# Nanobody replacements at the surface of a DUF402 protein

A tryptophan on one strand of the target, a DUF402 domain-containing protein from Actinomycetes, lay within reach of two loops of the starting nanobody. Beside it was a cluster of other aromatic side chains, flanked by glutamates.

Target sequence: MTRWFRTYWDEEDIWFYFEVDADGWVNRQVELRGPDGIPIVAASLTEWQQAQAAGRLSQYEATYGLTAESPVQEWDGYEPHALTAAEFEDVWNRARRHLRSNH

Starting nanobody: QVQLQESGGGVVGPGGSLRLACAFSGRTFIIKAMAWFRQTPGEERDFVAAIRLGDGSTSYGDFVEGRFTITRDNAKNTVNLQMNFLKPEDTADYYCAASREVRVSSPGLYWGQGTQVTVSS

Predicted starting complex, target first:
Amino acid sequence: MTRWFRTYWDEEDIWFYFEVDADGWVNRQVELRGPDGIPIVAASLTEWQQAQAAGRLSQYEATYGLTAESPVQEWDGYEPHALTAAEFEDVWNRARRHLRSNH
Amino acid sequence: QVQLQESGGGVVGPGGSLRLACAFSGRTFIIKAMAWFRQTPGEERDFVAAIRLGDGSTSYGDFVEGRFTITRDNAKNTVNLQMNFLKPEDTADYYCAASREVRVSSPGLYWGQGTQVTVSS
């Protein structure tokens, strides 16, 4: 079952938002930095794979970043805060609009 | 916090091979790339190799000249450095580093404790 949560990284003042599949892998990821919550990452594993296959991976990553490359069950040292699907989708859509307009 | 543990260092004769390993743990979701550096006493750290975790792409320091290979075991949060055709000049402390960014550059690195590689007769 797909689940959603966020966790805070205090050293860099970044909120991480994760959409995670049943196997613990991140499908979509958003990172917001600072008190104004400026998006710096909004990446989808599916889009990443499509960009790789199309030879446009560097452009994709420069615009949207990367998802985590390890399953959640291997993580430690974080506090997850559960989200609804709707809460995640709202953050995703705002972050994607912001990053798409970034030069 | 991210924690790194190197292993596999040792003493080998010229032309020999060693395989270094680095296990990384903790807040691994913040890491985008892993790298190896080396250092001799009194000198700056030299870049050896890096691997991007997302696509597996690699880069190497000029002195490597095809002798070393960095790989990742996706299932184990482990990065390896296969070192072949070792020369006395390769003698150094080898450090695993984890990068929050896809480009490996200081100061955004987390460092391991190091493992000694000695190439001598």

Residues are numbered sequentially along each chain, without an antibody numbering scheme. All structures and changes in binding were computed by a predictive model, and none was measured experimentally. Each mutant was made from, and compared with, the best design up to that point, called the current lead.

## Glycine 54 to serine

The first mutant changed glycine 54 to serine in CDR2, where the glycine only grazed the target's Trp48 and Glu69. Predicted affinity fell, and the mutant could not be placed with confidence. The loop may have needed glycine's small size or backbone freedom.

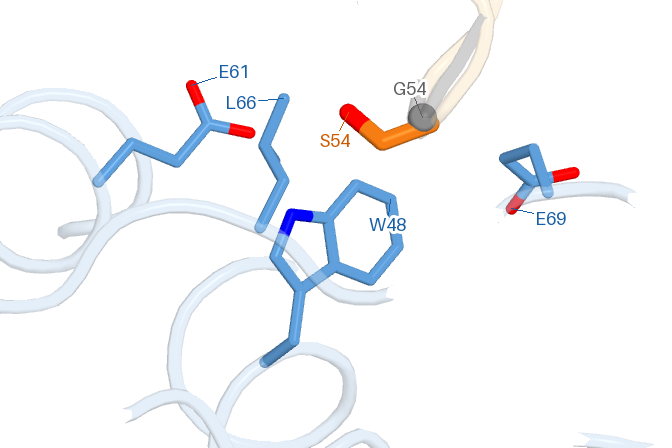
Glycine 54 to serine, overlaid on the earlier pose near Trp48 and Glu69, with the old side chain gray, the new one orange and target residues blue. Here and below, any dashes link polar atoms that lie close in one sampled model; the discussion ignores those that don't recur across predictions.

## Arginine 100 to tryptophan

In CDR3, arginine 100 rested on the target's Trp9, close to the like charge of its Arg33. Changing it to tryptophan left the ranking about the same. The new ring lay against the target's Trp9, Glu12 and Arg33, so neither added bulk nor removal of the charge brought a net benefit here.

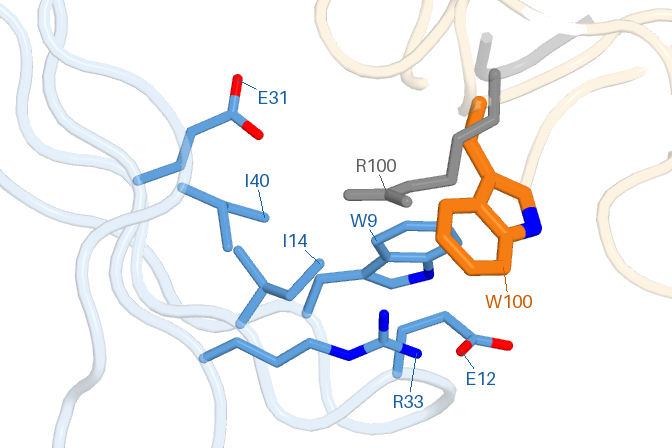
Arginine 100 to tryptophan, with the target's Trp9, Glu12 and Arg33.

## Arginine 27 to proline

Arginine 27, in CDR1, touched the target's Trp9 and Gly77, hydrogen-bonded to the Gly77 backbone and formed a salt bridge with its Asp10. With proline there, predicted affinity held roughly steady. Proline kept only the Trp9 contact and the pose shifted. The binder's Gly26 lost its hydrogen bonds to the target's Asp76, while CDR2 gained polar contacts with the target's Glu69, which may have compensated.

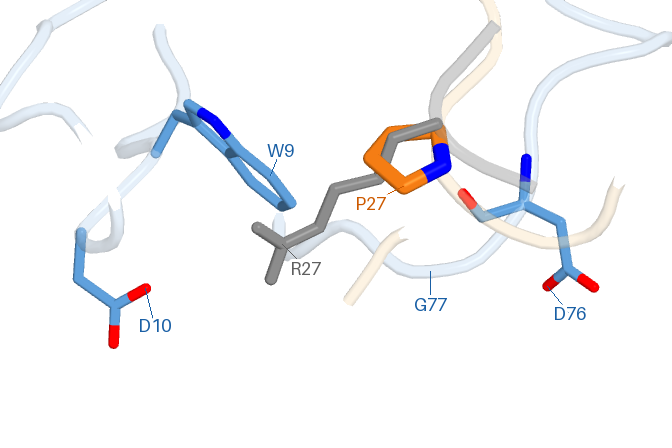
Arginine 27 to proline, with the target's Trp9, Asp10, Asp76 and Gly77.

## Arginine 52 to lysine

The next mutant changed arginine 52 to lysine, at a CDR2 position that formed a salt bridge with the target's Glu61. It ranked lower. Lysine kept the charge but scarcely reached Glu61, suggesting that the bridge relied on arginine's longer reach and broad guanidinium group.

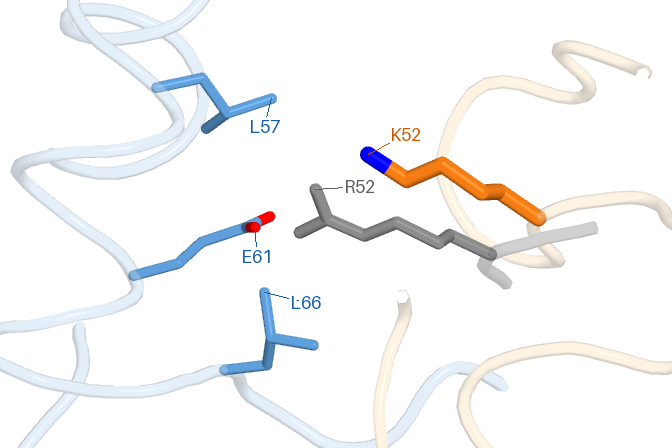
Arginine 52 to lysine, with the target's Leu57, Glu61 and Leu66.

## Arginine 52 to valine

The same partner of the target's Glu61 was then changed from arginine to valine. Predicted affinity dropped sharply, and no reliable pose emerged. Short and uncharged, valine could not form the salt bridge, which probably helped to anchor CDR2.

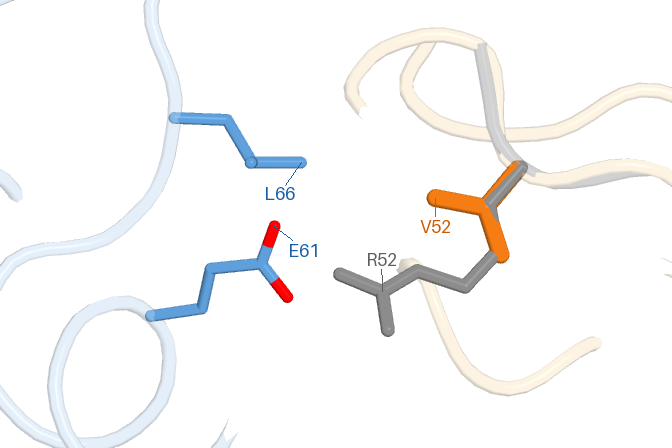
Arginine 52 to valine, overlaid on the earlier pose near the target's Glu61 and Leu66.

## Phenylalanine 29 to leucine and leucine 53 to valine

Phenylalanine 29, in CDR1, sat among the target's Thr7, Phe16, Phe18, Trp75 and Tyr78, while leucine 53, in CDR2, leaned on its Glu69. They became leucine and valine, respectively. The mutant ranked far lower and its placement was uncertain. Loss of the ring from the aromatic pocket was the likelier cause, although the two replacements were not separated.

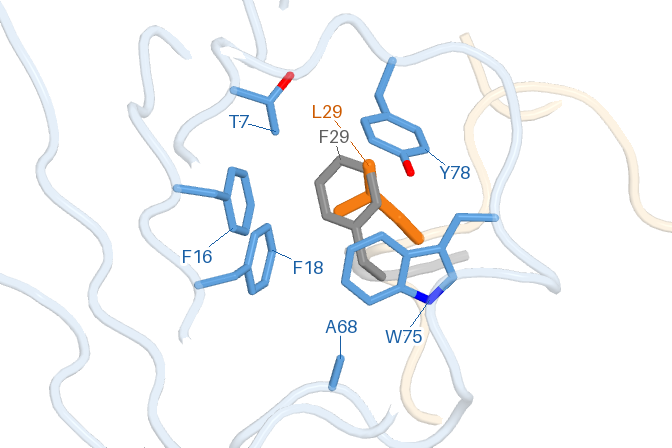
Phenylalanine 29 to leucine, with the target's Phe16, Phe18, Trp75 and Tyr78.

## Arginine 100 to asparagine

Arginine 100, lying on the target's Trp9 near its Arg33, was next changed to asparagine. Predicted affinity rose, and this mutant became the current lead. Asparagine retained the Trp9 contact without placing a positive charge beside Arg33. Since uncharged tryptophan had not helped, compactness or polarity probably mattered too.

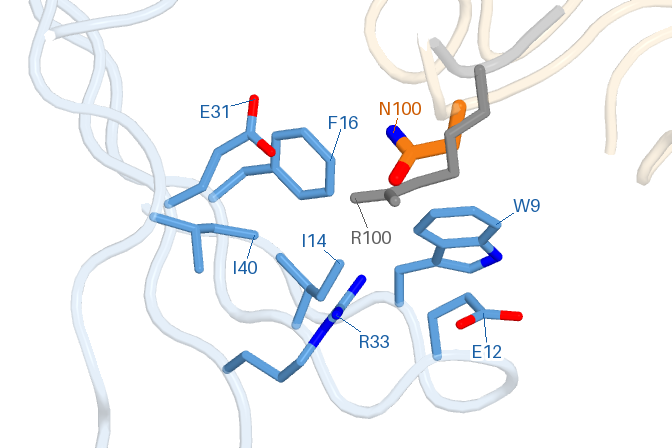
Arginine 100 to asparagine, with the target's Trp9, Glu12 and Arg33.

## Phenylalanine 29 to arginine

Changing phenylalanine 29 to arginine put a charged side chain in place of the ring that occupied the target's aromatic pocket. A steep fall in predicted affinity followed, with no dependable pose. This single replacement isolated the position's importance: the largely nonpolar pocket presumably suited a ring and could not offset the cost of burying a charge.

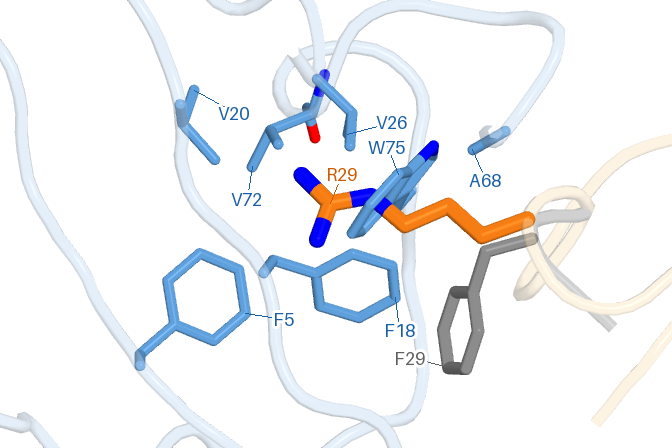
Phenylalanine 29 to arginine, overlaid on the earlier pose near the target's Phe18, Ala68 and Trp75.

## Leucine 53 to tyrosine

In the current lead, leucine 53 made only glancing contact with the target's Glu69. With tyrosine in its place, the mutant ranked far higher and took over as the current lead. The ring packed against Glu69, and the binder's Gly54 and framework Asn74 both gained hydrogen bonds to that residue, though two nonpolar contacts elsewhere were lost. A broad ring lying along the glutamate may have settled the surrounding loops.

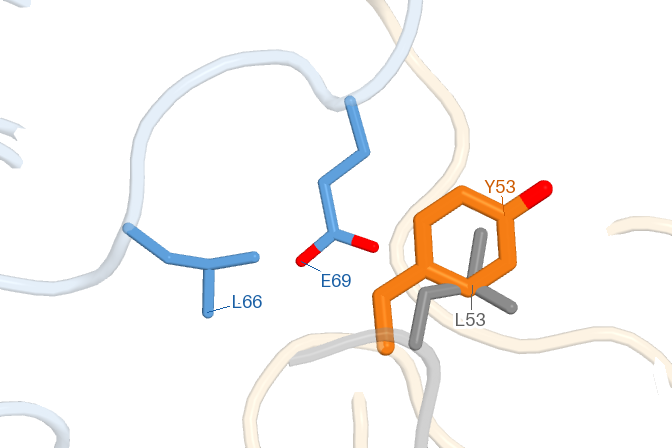
Leucine 53 to tyrosine, with the target's Leu66 and Glu69.

## Tyrosine 53 to histidine and tyrosine 110 to arginine

Tyrosine 53, on the target's Glu69, became histidine. In CDR3, tyrosine 110, which lay on the target's Trp9 and hydrogen-bonded to it and to Glu11, became arginine. Predicted affinity was essentially unchanged, and the current lead was retained. Histidine still packed on Glu69, while arginine touched Trp9 and formed a salt bridge with Glu11. Each plausibly filled its predecessor's role, although opposing effects could have cancelled.

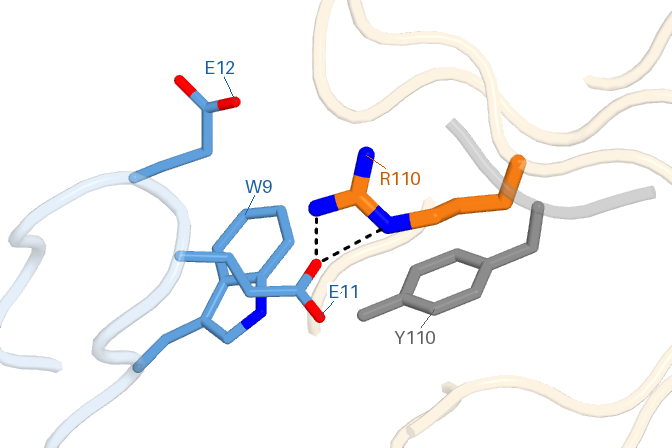
Tyrosine 110 to arginine, with the target's Trp9, Glu11 and Glu12.

## Aspartate 55 to glutamate and serine 106 to glutamate

Aspartate 55, in CDR2, made a backbone hydrogen bond to the target's Glu61 despite their like charges, whereas serine 106, in CDR3, had no consistent target contact. Both became glutamate. The mutant ranked higher and became the current lead. The binder's Glu55 kept the hydrogen bond and the charge proximity, but also packed on the target's Leu57 and Glu61; its Glu106 remained without a steady partner. The longer side chain at 55 offered the more direct explanation, but neither replacement was tested alone.

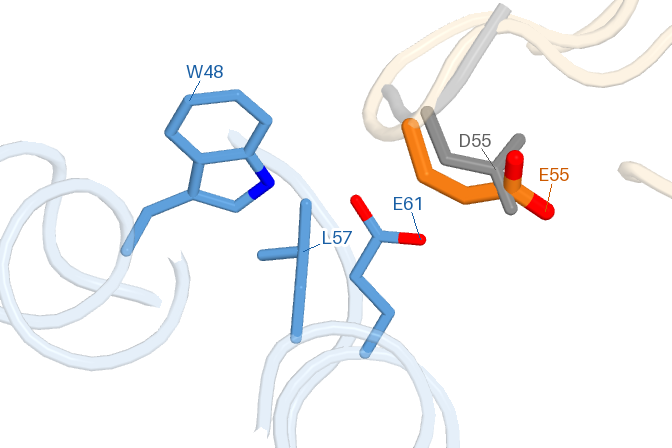
Aspartate 55 to glutamate, with the target's Trp48, Leu57 and Glu61.

## Threonine 28 to aspartate and arginine 52 to tyrosine

Threonine 28, a CDR1 residue hydrogen-bonded to the target's Ser70, became aspartate, and arginine 52, paired with the target's Glu61, became tyrosine. Predicted affinity fell substantially. The aspartate found no stable partner, and the tyrosine lay against the target's Gln49 instead of Glu61. Loss of the salt bridge fitted the earlier results at 52, though the missing Ser70 bond may have contributed.

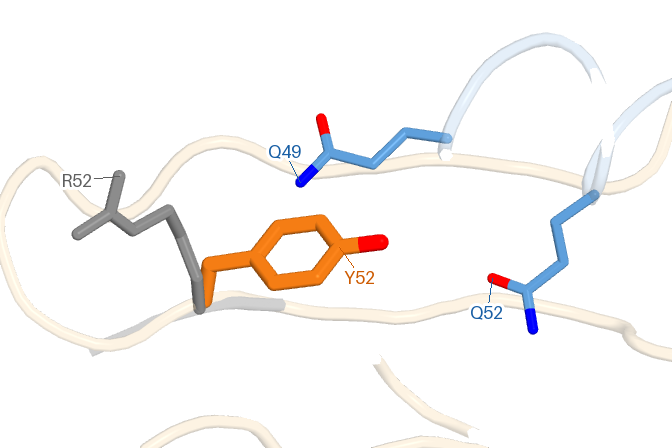
Arginine 52 to tyrosine, with the earlier binder overlaid on the new pose near the target's Gln49 and Gln52.

## Asparagine 100 to arginine

Asparagine 100, resting on the target's Trp9, was returned to arginine. The mutant ranked lower. Arginine gained a salt bridge with the target's Glu12 but again approached its Arg33, and the binder's Asn74 lost its hydrogen bond to the target's Glu69 backbone. The new ion pair apparently did not repay the cost of a long, positive side chain here.

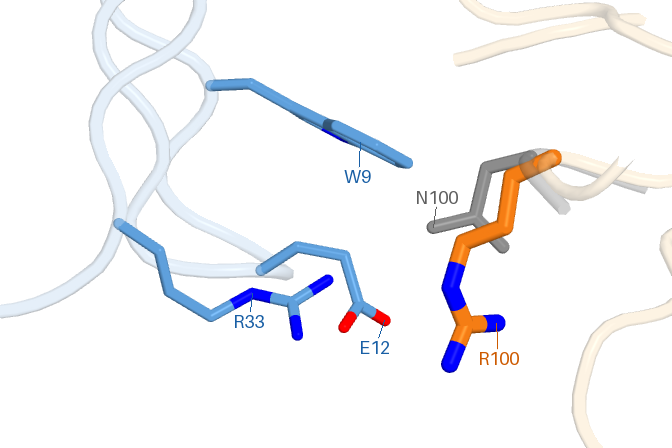
Asparagine 100 to arginine, with the target's Trp9, Glu12 and Arg33.

## Tyrosine 53 to arginine and tyrosine 110 to histidine

Tyrosine 53, packed on the target's Glu69, became arginine, while tyrosine 110, which contacted the target's Trp9 and Glu11, became histidine. Predicted affinity declined. Although arginine formed a salt bridge with Glu69, histidine hardly reached either of its partners, and the binder's Thr28 and Asn74 lost their hydrogen bonds. Losing the ring at 53, shortening the side chain at 110, or both could have been responsible.

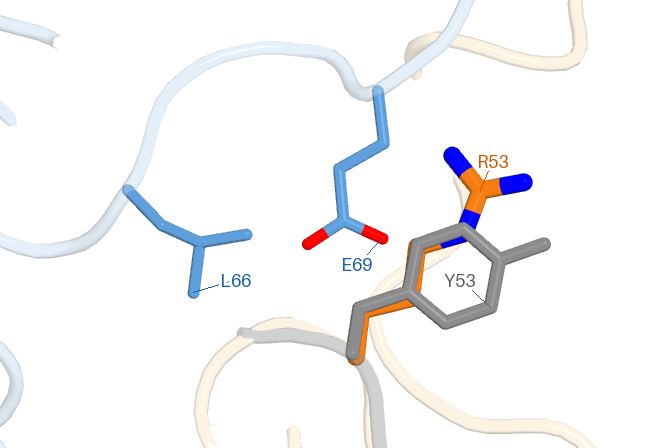
Tyrosine 53 to arginine, with the target's Leu66 and Glu69.

## Arginine 27 to leucine

In the current lead, arginine 27 lay against the target's Gly77 and Tyr78 and hydrogen-bonded to the backbones of its Asp76 and Gly77. Replacement with leucine left the ranking about level, and the current lead stood. Leucine preserved the packing and the backbone bond to Asp76, losing the bond to Gly77. As with proline, the positive charge appeared dispensable.

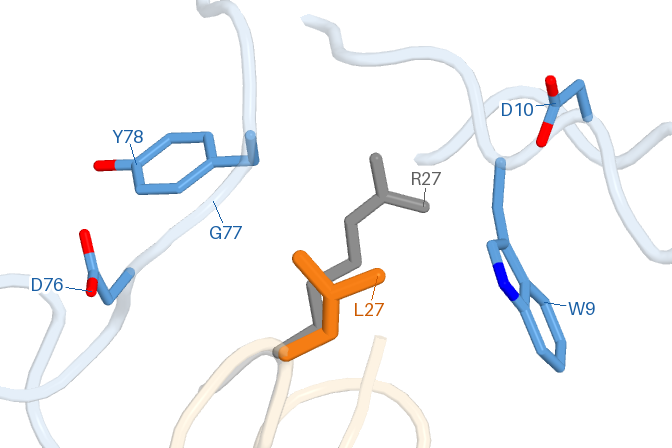
Arginine 27 to leucine, with the target's Asp76, Gly77 and Tyr78.

## Arginine 27 to glutamine and tyrosine 53 to valine

Arginine 27, against the target's Asp76 to Tyr78 stretch, became glutamine, and tyrosine 53, on the target's Glu69, became valine. This mutant ranked lower. Glutamine kept both hydrogen bonds but lost the Tyr78 contact, and valine touched the target's Leu66 and Glu69. The binder's Thr28 and Asn74 again lost their hydrogen bonds. Given the tolerance of position 27, removal of the ring at 53 was the more probable cause, though it was not isolated.

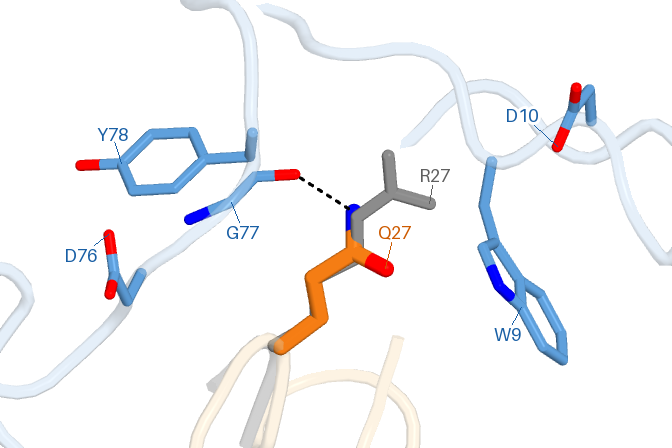
Arginine 27 to glutamine, with the target's Asp76, Gly77 and Tyr78.

## The final design and the preferences of the site

The best design carried four replacements: leucine 53 to tyrosine, aspartate 55 to glutamate, arginine 100 to asparagine and serine 106 to glutamate. It ranked far higher than the starting nanobody, and its interface was predicted with confidence.

Final nanobody: QVQLQESGGGVVGPGGSLRLACAFSGRTFIIKAMAWFRQTPGEERDFVAAIRYGEGSTSYGDFVEGRFTITRDNAKNTVNLQMNFLKPEDTADYYCAASNEVRVSEPGLYWGQGTQVTVSS

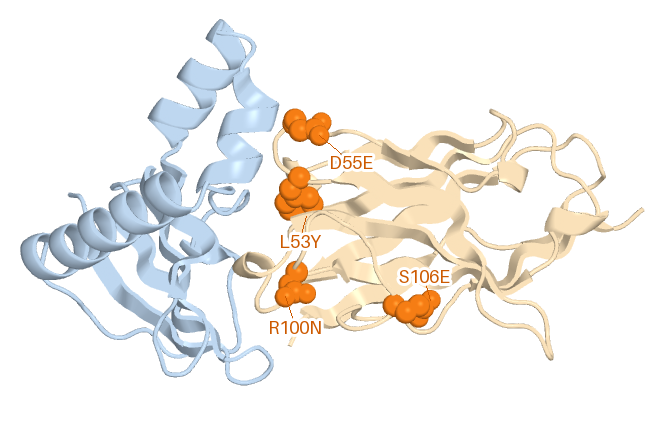
The final complex, with the target pale blue, the binder pale orange and the side chains that differ from the start as orange spheres.

The predictions favored a binder with phenylalanine at 29, filling the target's pocket of Phe16, Phe18, Trp75 and Tyr78, and arginine at 52, reaching the target's Glu61. Against the target's Glu69 they favored a ring at 53, with tyrosine the best supported, followed by glycine at 54. Beside the target's Trp9 and Arg33, compact, neutral asparagine was preferred at 100. Tyrosine at 110 spanned the target's Trp9 and Glu11, and arginine appeared a possible substitute. Glutamates at 55 and 106 were favored only as a pair, while position 27 accepted varied side chains.

The predictions argued against a charge in the aromatic pocket, a shorter or neutral side chain at 52, serine at 54 and arginine at 100. Although the site was rich in glutamates, adding salt bridges to them did not by itself raise predicted affinity, and the largest gain came from an uncharged ring laid against one.